The target is a DUF2442 domain-containing protein from the PVC group.

Target sequence: METKGLKIVACKALPNYHIWIRFDDGLEGEVDLNHLVGKGIFEAWNSIDFFNDVQIDPRSDTVAWGDDIDLDAYVPRQKIEAKKKPNC

Starting binder sequence: GIITIEGYTFELYADPKGEFMYLRIPDKRLRRRVARRLAKEDIWVFRDKKREGTIIFDAKHLDEALRILREVARQ

This is the structural model for those sequences.
């Protein structure tokens, strides 16, 4: 099974430790990363310039910060899908 | 520490403050299944780019992550 629909092809840092991301099937939305800020390896995000320098790593096809970590796409995708469902 | 289940070897350690766990799962298929199962429990997962095969998750989820690891390794 390929990881179709889990490749992140674009991203942008937003205010308040949010990011916008777009998946290879066109799904896009914002995810909130505040719950991680200041903890463990994410203390690096206390430098807002470092957080804002978020990039897609072409080797992993997902969101990455520097050479340190990348984001596993399952939870972000679930969060975005939940926001886009027609039922309240 | 080192964990052996069903012939698989895993490494498990925490960051200095004990806030996040680092779990090395060398087998890519097993690693993806574990990450998927963690996500179904609403557990955020990151990957350590400096340590191949290592996933990162909040230490409060350790017991659930280990249960998932054992279940997936036996399949």
């Amino acid at each position: 099974m390929e990881t179709k629909g889990l490749k992140i092809v674009a991203c942008k840092a937003l205010p308040n430790y949010h990011i916008w991301i777009r998946f290879d099937d066109g799904l896009e939305g914002e995810v909130d990363l505040n719950h991680l800020v200041g903890k463990g390896i994410f203390e690096a995000w206390n430098s807002i310039d470092f957080f804002n320098d978020v990039q897609i790593d072409p080797r992993s096809d997902t969101v990455a910060w520097g050479d340190d970590i990348d984001l596993d796409a399952y939870v972000p995708r679930q969060k975005i899908e939940a926001k886009k469902k027609p039922n309240c | 520490g080192i964990i052996t289940i069903e012939g698989y070897t895993f490494e498990l350690y925490a960051d200095p403050k004990g806030e996040f766990m680092y779990l090395r799962i060398p087998d890519k298929r097993l690693r993806r299944r574990v990450a998927r199962r963690l996500a179904k429990e609403d557990i955020w997962v990151f990957r350590d780019k400096k340590r191949e095969g290592t996933i990162i998750f909040d230490a409060k989820h350790l017991d659930e992550a280990l249960r998932i690891l054992r279940e997936v390794a036996r399949q």

All structures and binding effects described here were predicted by computation, and none was measured in the laboratory.

## Variant 1: position 15

Binder aspartate 15, in a loop that grazed the target's Gly40, was changed to lysine. Judged against the starting design, the variant's predicted hold was neither firmer nor looser, and the change was dropped. The lysine found no steady partner, which suggested that charge mattered little here.

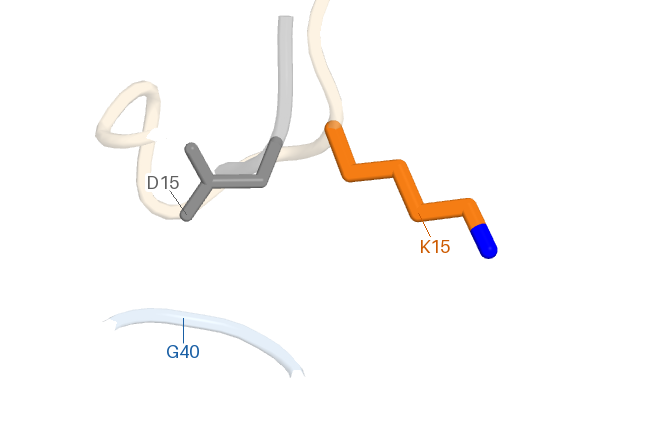
Aspartate 15 to lysine beside target Gly40, with the old side chain gray, the new one orange and the target blue. Throughout, dashed lines are the polar contacts of just the one model drawn; some don't hold up in repeat predictions, and the text doesn't count them.

## Variant 2: positions 19 and 20

Binder glutamate 19 became threonine and phenylalanine 20 became leucine. The glutamate had lain against the target's Lys39 and hydrogen-bonded to its Gly40 backbone, while the ring had covered target Leu36, Lys39, Gly40 and Phe42. With these changes, predicted affinity climbed, and the pair was carried forward as the incumbent.

Thr19 kept the Lys39 contact, Leu20 kept all its partners but Leu36, and binder Tyr22 gained a hydrogen bond to the target's Ile41 backbone. Smaller side chains may have let this loop settle closer, though neither change could be credited alone.

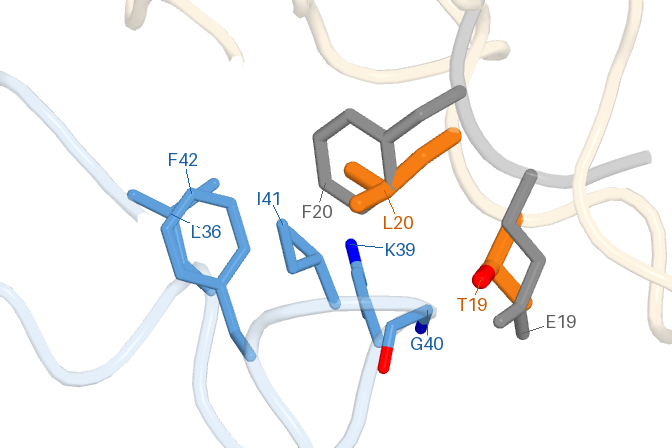
Glutamate 19 to threonine and phenylalanine 20 to leucine, with target Leu36 and Lys39 through Phe42.

## Variant 3: positions 20 and 45

Binder leucine 20, resting on target Lys39, Gly40 and Phe42, became lysine. Valine 45, paired backbone to backbone with target Asp72, became tyrosine. Per the model, binding moved sharply downward from the incumbent.

Lys20 touched only the target's Ile41, and the neighboring contacts of binder Asp15 and Thr19 disappeared, as did the Tyr22 hydrogen bond. Tyr45 reached target Asp72 and Val75 but lost the backbone pairing. A charge probably suited the greasy site at 20 poorly, although the tyrosine may have shared the blame.

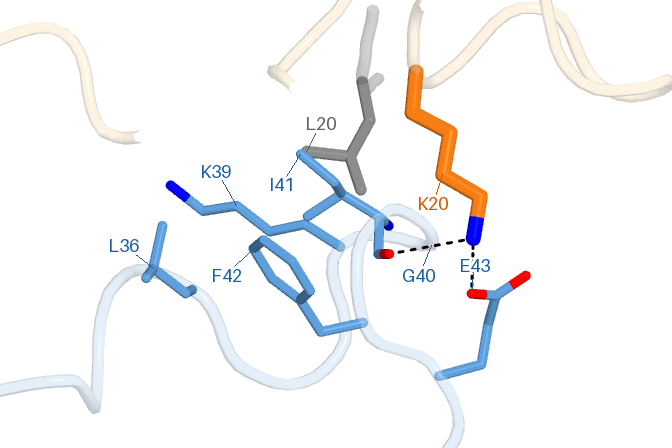
Leucine 20 to lysine, with target Leu36 and Lys39 through Glu43.

## Variant 4: positions 22 and 45

Binder tyrosine 22, which leaned on target Ile41 and hydrogen-bonded to its backbone, became valine. Valine 45, opposite target Asp72, became glutamate. In silico, affinity declined relative to the incumbent.

Val22 no longer reached the target. Glu45 retained the backbone pairing but put a negative charge beside Asp72. Either the lost contact or the repulsion could have explained the decline.

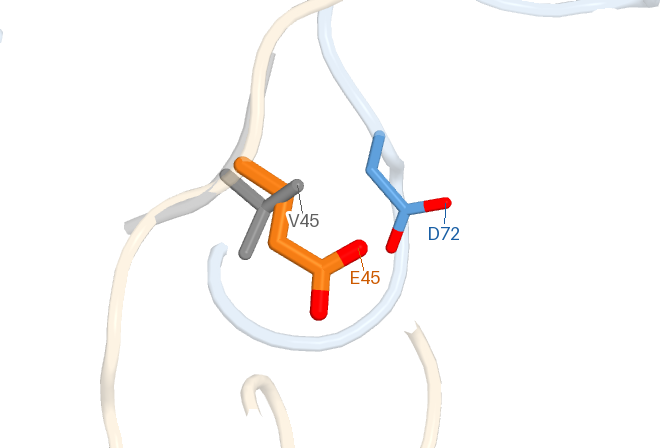
Valine 45 to glutamate beside target Asp72.

## Variant 5: position 46

Binder phenylalanine 46 was changed to isoleucine. Its ring had projected from a strand into a pocket formed by the target's Leu36, Phe42, Trp45, Ile69 and Leu71. Against the incumbent, the modelled hold was far looser.

Ile46 touched only Phe42. Since this change came alone, the lesson was fairly direct: being hydrophobic was apparently not enough without the reach to fill the pocket.

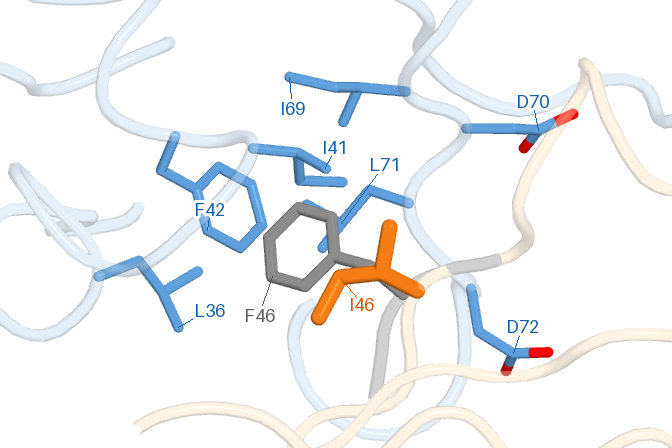
Phenylalanine 46 to isoleucine among target Leu36, Ile41, Phe42 and Ile69 through Asp72.

## Variant 6: positions 46 and 58

The binder's pocket-filling phenylalanine 46 became valine, and aspartate 58, salt-bridged to target Lys39, became tyrosine. With these in place, predicted affinity slipped.

Val46 likewise reached only target Phe42. Tyr58 gave up the salt bridge but hydrogen-bonded to target His35 and lay across His35, Leu36 and Lys39. That may have partly offset the underfilled pocket, but the tyrosine was never tested alone.

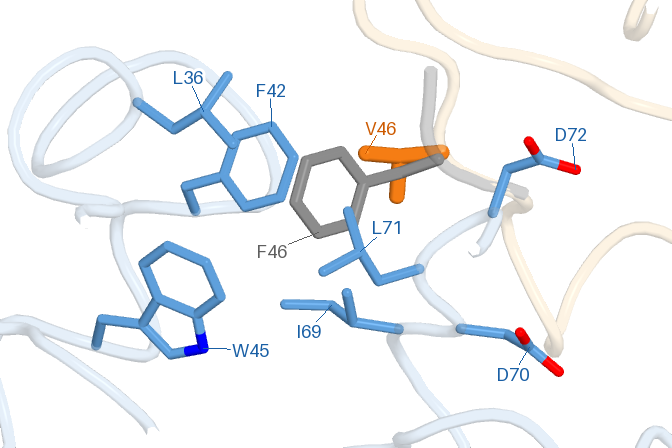
Phenylalanine 46 to valine among target Leu36, Phe42, Trp45 and Ile69 through Asp72.

## Variant 7: positions 32 and 40

On the binder's first helix, arginine 32 became asparagine and lysine 40 became aspartate. The arginine had only brushed target Glu2 and Tyr74, and the lysine Gln78. Computed binding moved neither up nor down, so the incumbent stayed. Neither new residue made a lasting contact, consistent with both lying at the rim of the interface.

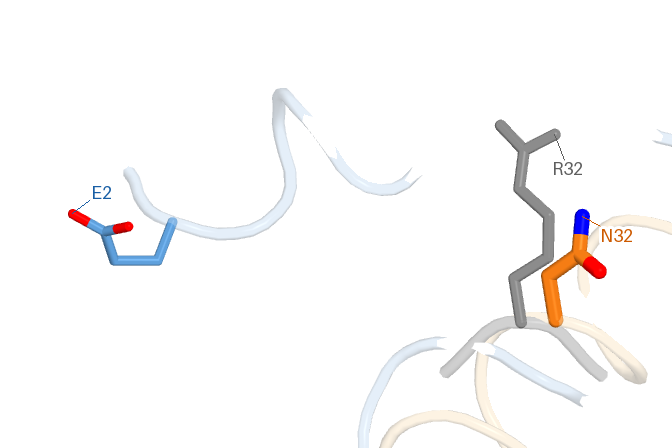
Arginine 32 to asparagine, with target Glu2.

## Variant 8: positions 49 and 50

Binder lysine 49 became arginine and lysine 50 became leucine. Lys49 had stretched along target Ala64 and Asp67 through Asp70, forming a salt bridge with Asp57. Lys50 had bridged to target Asp68 and hydrogen-bonded to the Asp67 backbone. In silico, affinity fell below the incumbent's.

Arg49 kept most contacts and bridged to both Asp57 and Asp70, whereas Leu50 scarcely met the target. Losing a positive charge over this acidic stretch was a plausible cause, though the arginine could also have contributed.

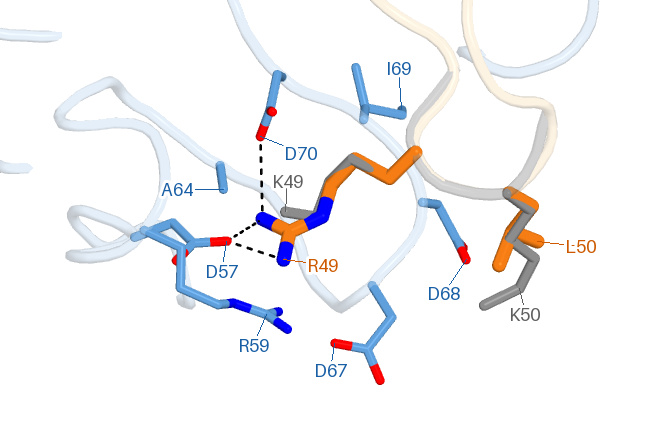
Lysine 49 to arginine and lysine 50 to leucine, with target Asp57, Arg59, Ala64 and Asp67 through Asp70.

## Variant 9: position 20

Binder leucine 20, against target Lys39, Gly40 and Phe42, was changed to isoleucine. The predicted hold was firmer than the incumbent's, and this variant took its place.

Ile20 had the same partners, so its own contacts did not explain the gain. Elsewhere, binder Ile56 met target Phe42 and binder Lys40 met target Tyr74. A β-branched residue suits a strand and may have steadied the local geometry.

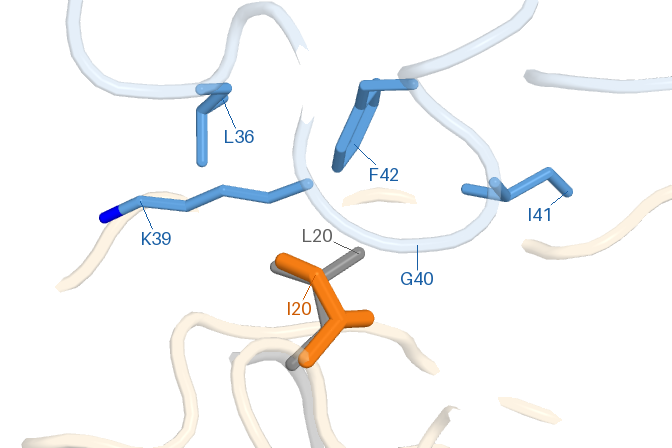
Leucine 20 to isoleucine, with target Leu36 and Lys39 through Phe42.

## Variant 10: positions 39, 48 and 49

Binder alanine 39 became tryptophan, aspartate 48 histidine, and lysine 49 tyrosine. The alanine had sat against target Tyr74, the aspartate had skimmed Ile41 and Asp68, and the lysine had bridged Asp57 and Asp70. With this trio, modelled affinity dropped steeply.

Trp39 contacted target Asp72 and Tyr74, but binder Arg36 and Lys40 lost Tyr74. His48 settled on target Ile41 and Asp68. Tyr49 touched only target Arg59, abandoning the salt bridges and the backbone bond to Asp68. That looked the likeliest cost, although the tryptophan may also have crowded the helix.

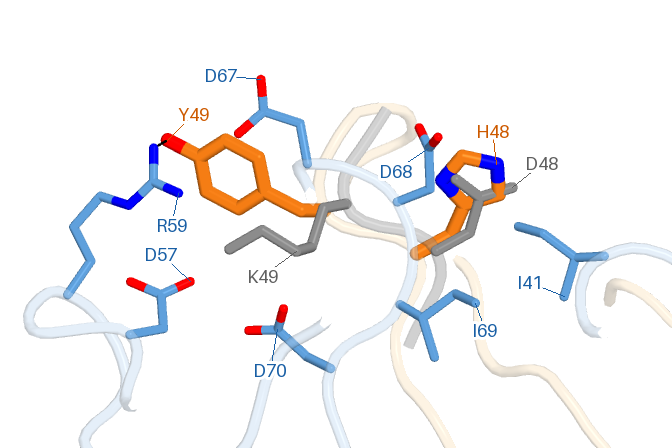
Aspartate 48 to histidine and lysine 49 to tyrosine, with target Ile41, Asp57, Arg59 and Asp67 through Asp70.

## Variant 11: positions 32, 44 and 45

Binder arginine 32 became asparagine, tryptophan 44 tyrosine, and valine 45 histidine. The arginine had no steady partner, and the valine faced target Asp72. The tryptophan had spanned target Val31, Leu33, His35, Leu71, Val75 and Pro76. Per the model, binding moved downward.

Asn32 stayed clear of the target. Tyr44 reached target Lys79 but lost Leu33, Leu71 and a hydrogen bond to His35, while His45 added one to Asp72. Binder Phe46 also lost target Ile69, so the altered loop may have seated that ring less well.

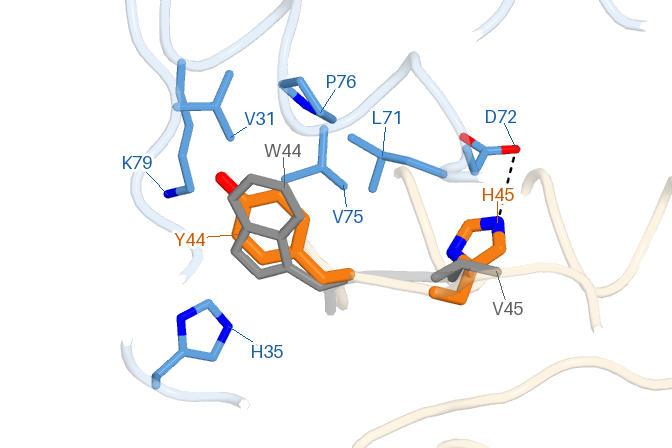
Tryptophan 44 to tyrosine and valine 45 to histidine, with target Val31, His35, Leu71, Asp72, Val75, Pro76 and Lys79.

## Variant 12: position 15

Binder aspartate 15, by now resting on target Gly40, was changed to alanine. In silico, affinity declined relative to the incumbent.

Ala15 hardly reached Gly40. Lysine had been tolerated here in the starting design, so the contact may have mattered only after positions 19 and 20 changed.

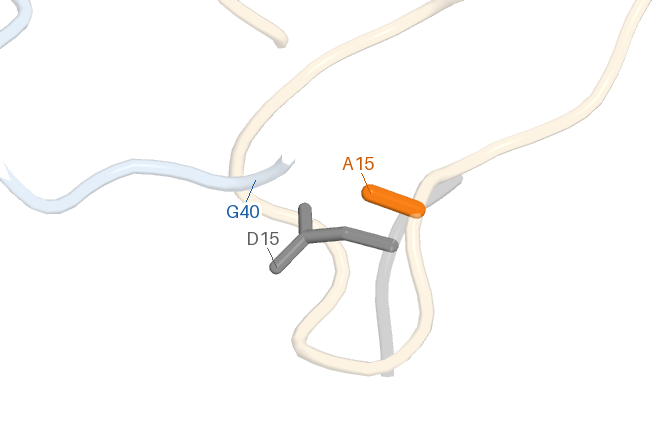
Aspartate 15 to alanine beside target Gly40.

## Variant 13: positions 43, 44 and 49

Binder isoleucine 43 became tyrosine, while tryptophan 44 and lysine 49 both became asparagine. The isoleucine had grazed target Val75, the tryptophan had covered the patch around Leu71 and Pro76, and the lysine had bridged Asp57 and Asp70. The predicted hold was much looser than the incumbent's.

Tyr43 remained marginal, and Asn44 made only glancing contacts. Asn49 kept the backbone bond to target Asp68 and hydrogen-bonded to Asp70, but could form no salt bridge. Both asparagines were probably too short to replace what was removed.

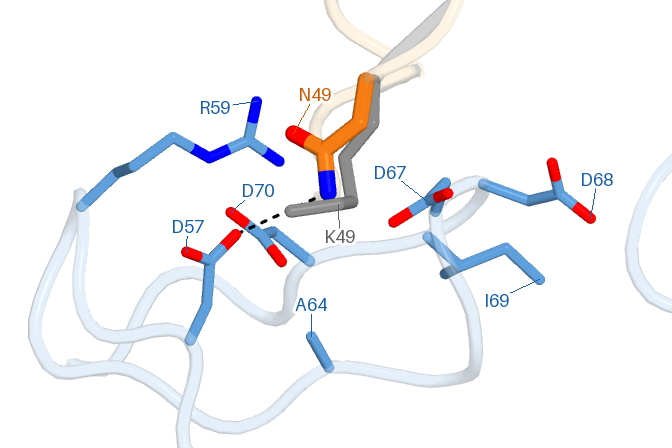
Lysine 49 to asparagine, with target Asp57, Arg59, Ala64 and Asp67 through Asp70.

## Variant 14: positions 17, 44 and 47

Binder lysine 17 became arginine, tryptophan 44 glutamine, and arginine 47 isoleucine. The lysine had brushed target Glu43, and the tryptophan had covered the patch around Leu71 and Pro76. The arginine had paired with the target's Asp70 backbone and bridged to Asp72. Here computed affinity climbed, and all three changes entered the incumbent.

Arg17 had no steady partner. Gln44 touched target Leu71 and Pro76 and hydrogen-bonded to the Asp72 backbone. Ile47 kept the backbone pairing and lay against Asp70 and Asp72. The new hydrogen bond and a strand-favoring isoleucine may have secured this edge, though their shares could not be separated.

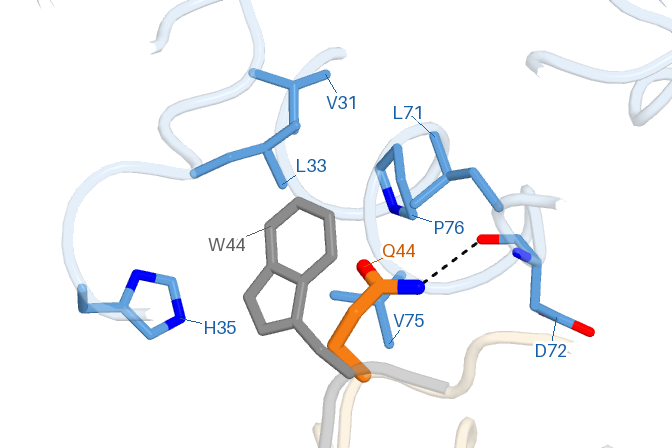
Tryptophan 44 to glutamine, with target Val31, Leu33, His35, Leu71, Asp72, Val75 and Pro76.

## Variant 15: positions 19, 44 and 49

Binder threonine 19, on target Lys39, became leucine. Glutamine 44, bonded to the target's Asp72 backbone, became glutamate, and lysine 49, bridging target Asp57 and Asp70, became arginine. Modelled binding moved downward from the incumbent.

Leu19 kept its contact, and Arg49 added a bridge to target Asp67. Glu44 turned to target His35 and Lys79, while binder Asp42 lost its own bridge to Lys79. Unable to donate a side-chain hydrogen bond as glutamine does, the glutamate may have been the liability.

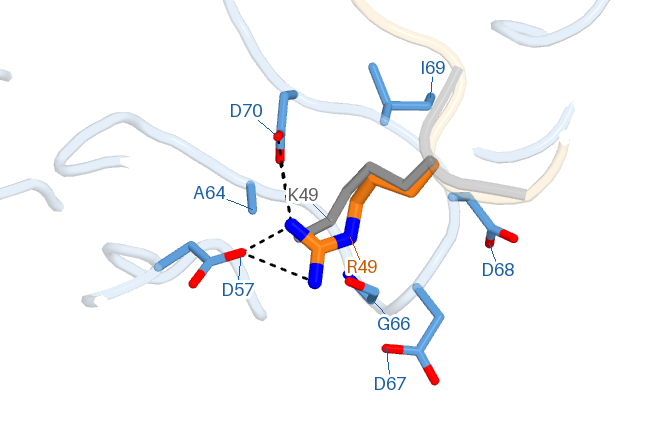
Lysine 49 to arginine, with target Asp57, Ala64 and Gly66 through Asp70.

## Variant 16: positions 17 and 45

Binder arginine 17, without a steady partner, became leucine, and valine 45, paired with target Asp72, became tyrosine. In silico, affinity fell far below the incumbent's.

Leu17 stayed off the target. Tyr45 kept the pairing and added a hydrogen bond to Asp72, yet binder Arg36, Asp42 and Ile47 lost target Tyr74, Lys79 and Asp72, respectively. Both variants carrying Tyr45 had large predicted losses, suggesting that its bulk disturbed its neighbors, although it never came alone.

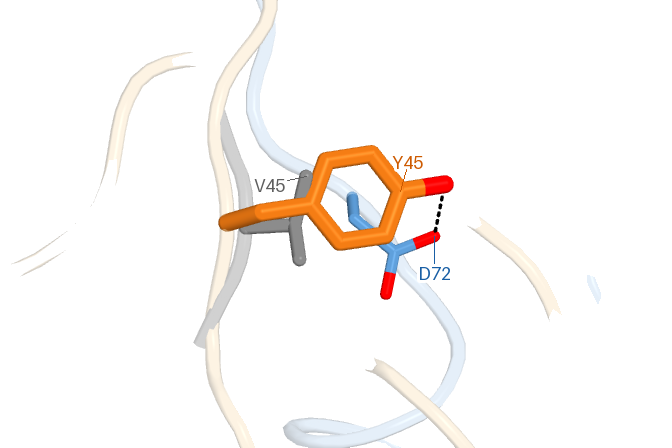
Valine 45 to tyrosine beside target Asp72.

## What the predictions favor

Variant 14 was the best design, predicted to bind far better than the start. It carried Arg17, Thr19, Ile20, Gln44 and Ile47.

Final binder sequence: GIITIEGYTFELYADPRGTIMYLRIPDKRLRRRVARRLAKEDIQVFIDKKREGTIIFDAKHLDEALRILREVARQ

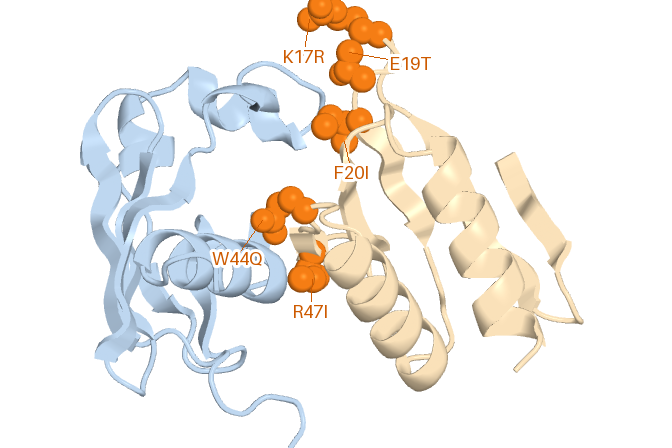
The final complex, with the target pale blue, the binder pale orange and side chains that differ from the start as orange spheres.

The predictions favored a binder whose residues 45 to 49 paired backbones with target Asp68, Asp70 and Asp72. From that segment, Phe46 filled the hydrophobic pocket and Lys49 reached the target's acidic Asp57 and Asp70, with Lys50 beside Asp68. The best design had compact, branched residues at 45 and 47 and a hydrogen-bond donor, glutamine, at 44. Against target Lys39 through Phe42, the predictions preferred isoleucine at binder position 20, supported by Asp15, Thr19 and Tyr22.

They argued most clearly against shrinking Phe46, and also against trimming Asp15 to alanine. From combined changes, and so less certainly, they disfavored lysine at 20, bulky or acidic residues at 45, glutamate at 44, and loss of the positive charge at 49 or 50.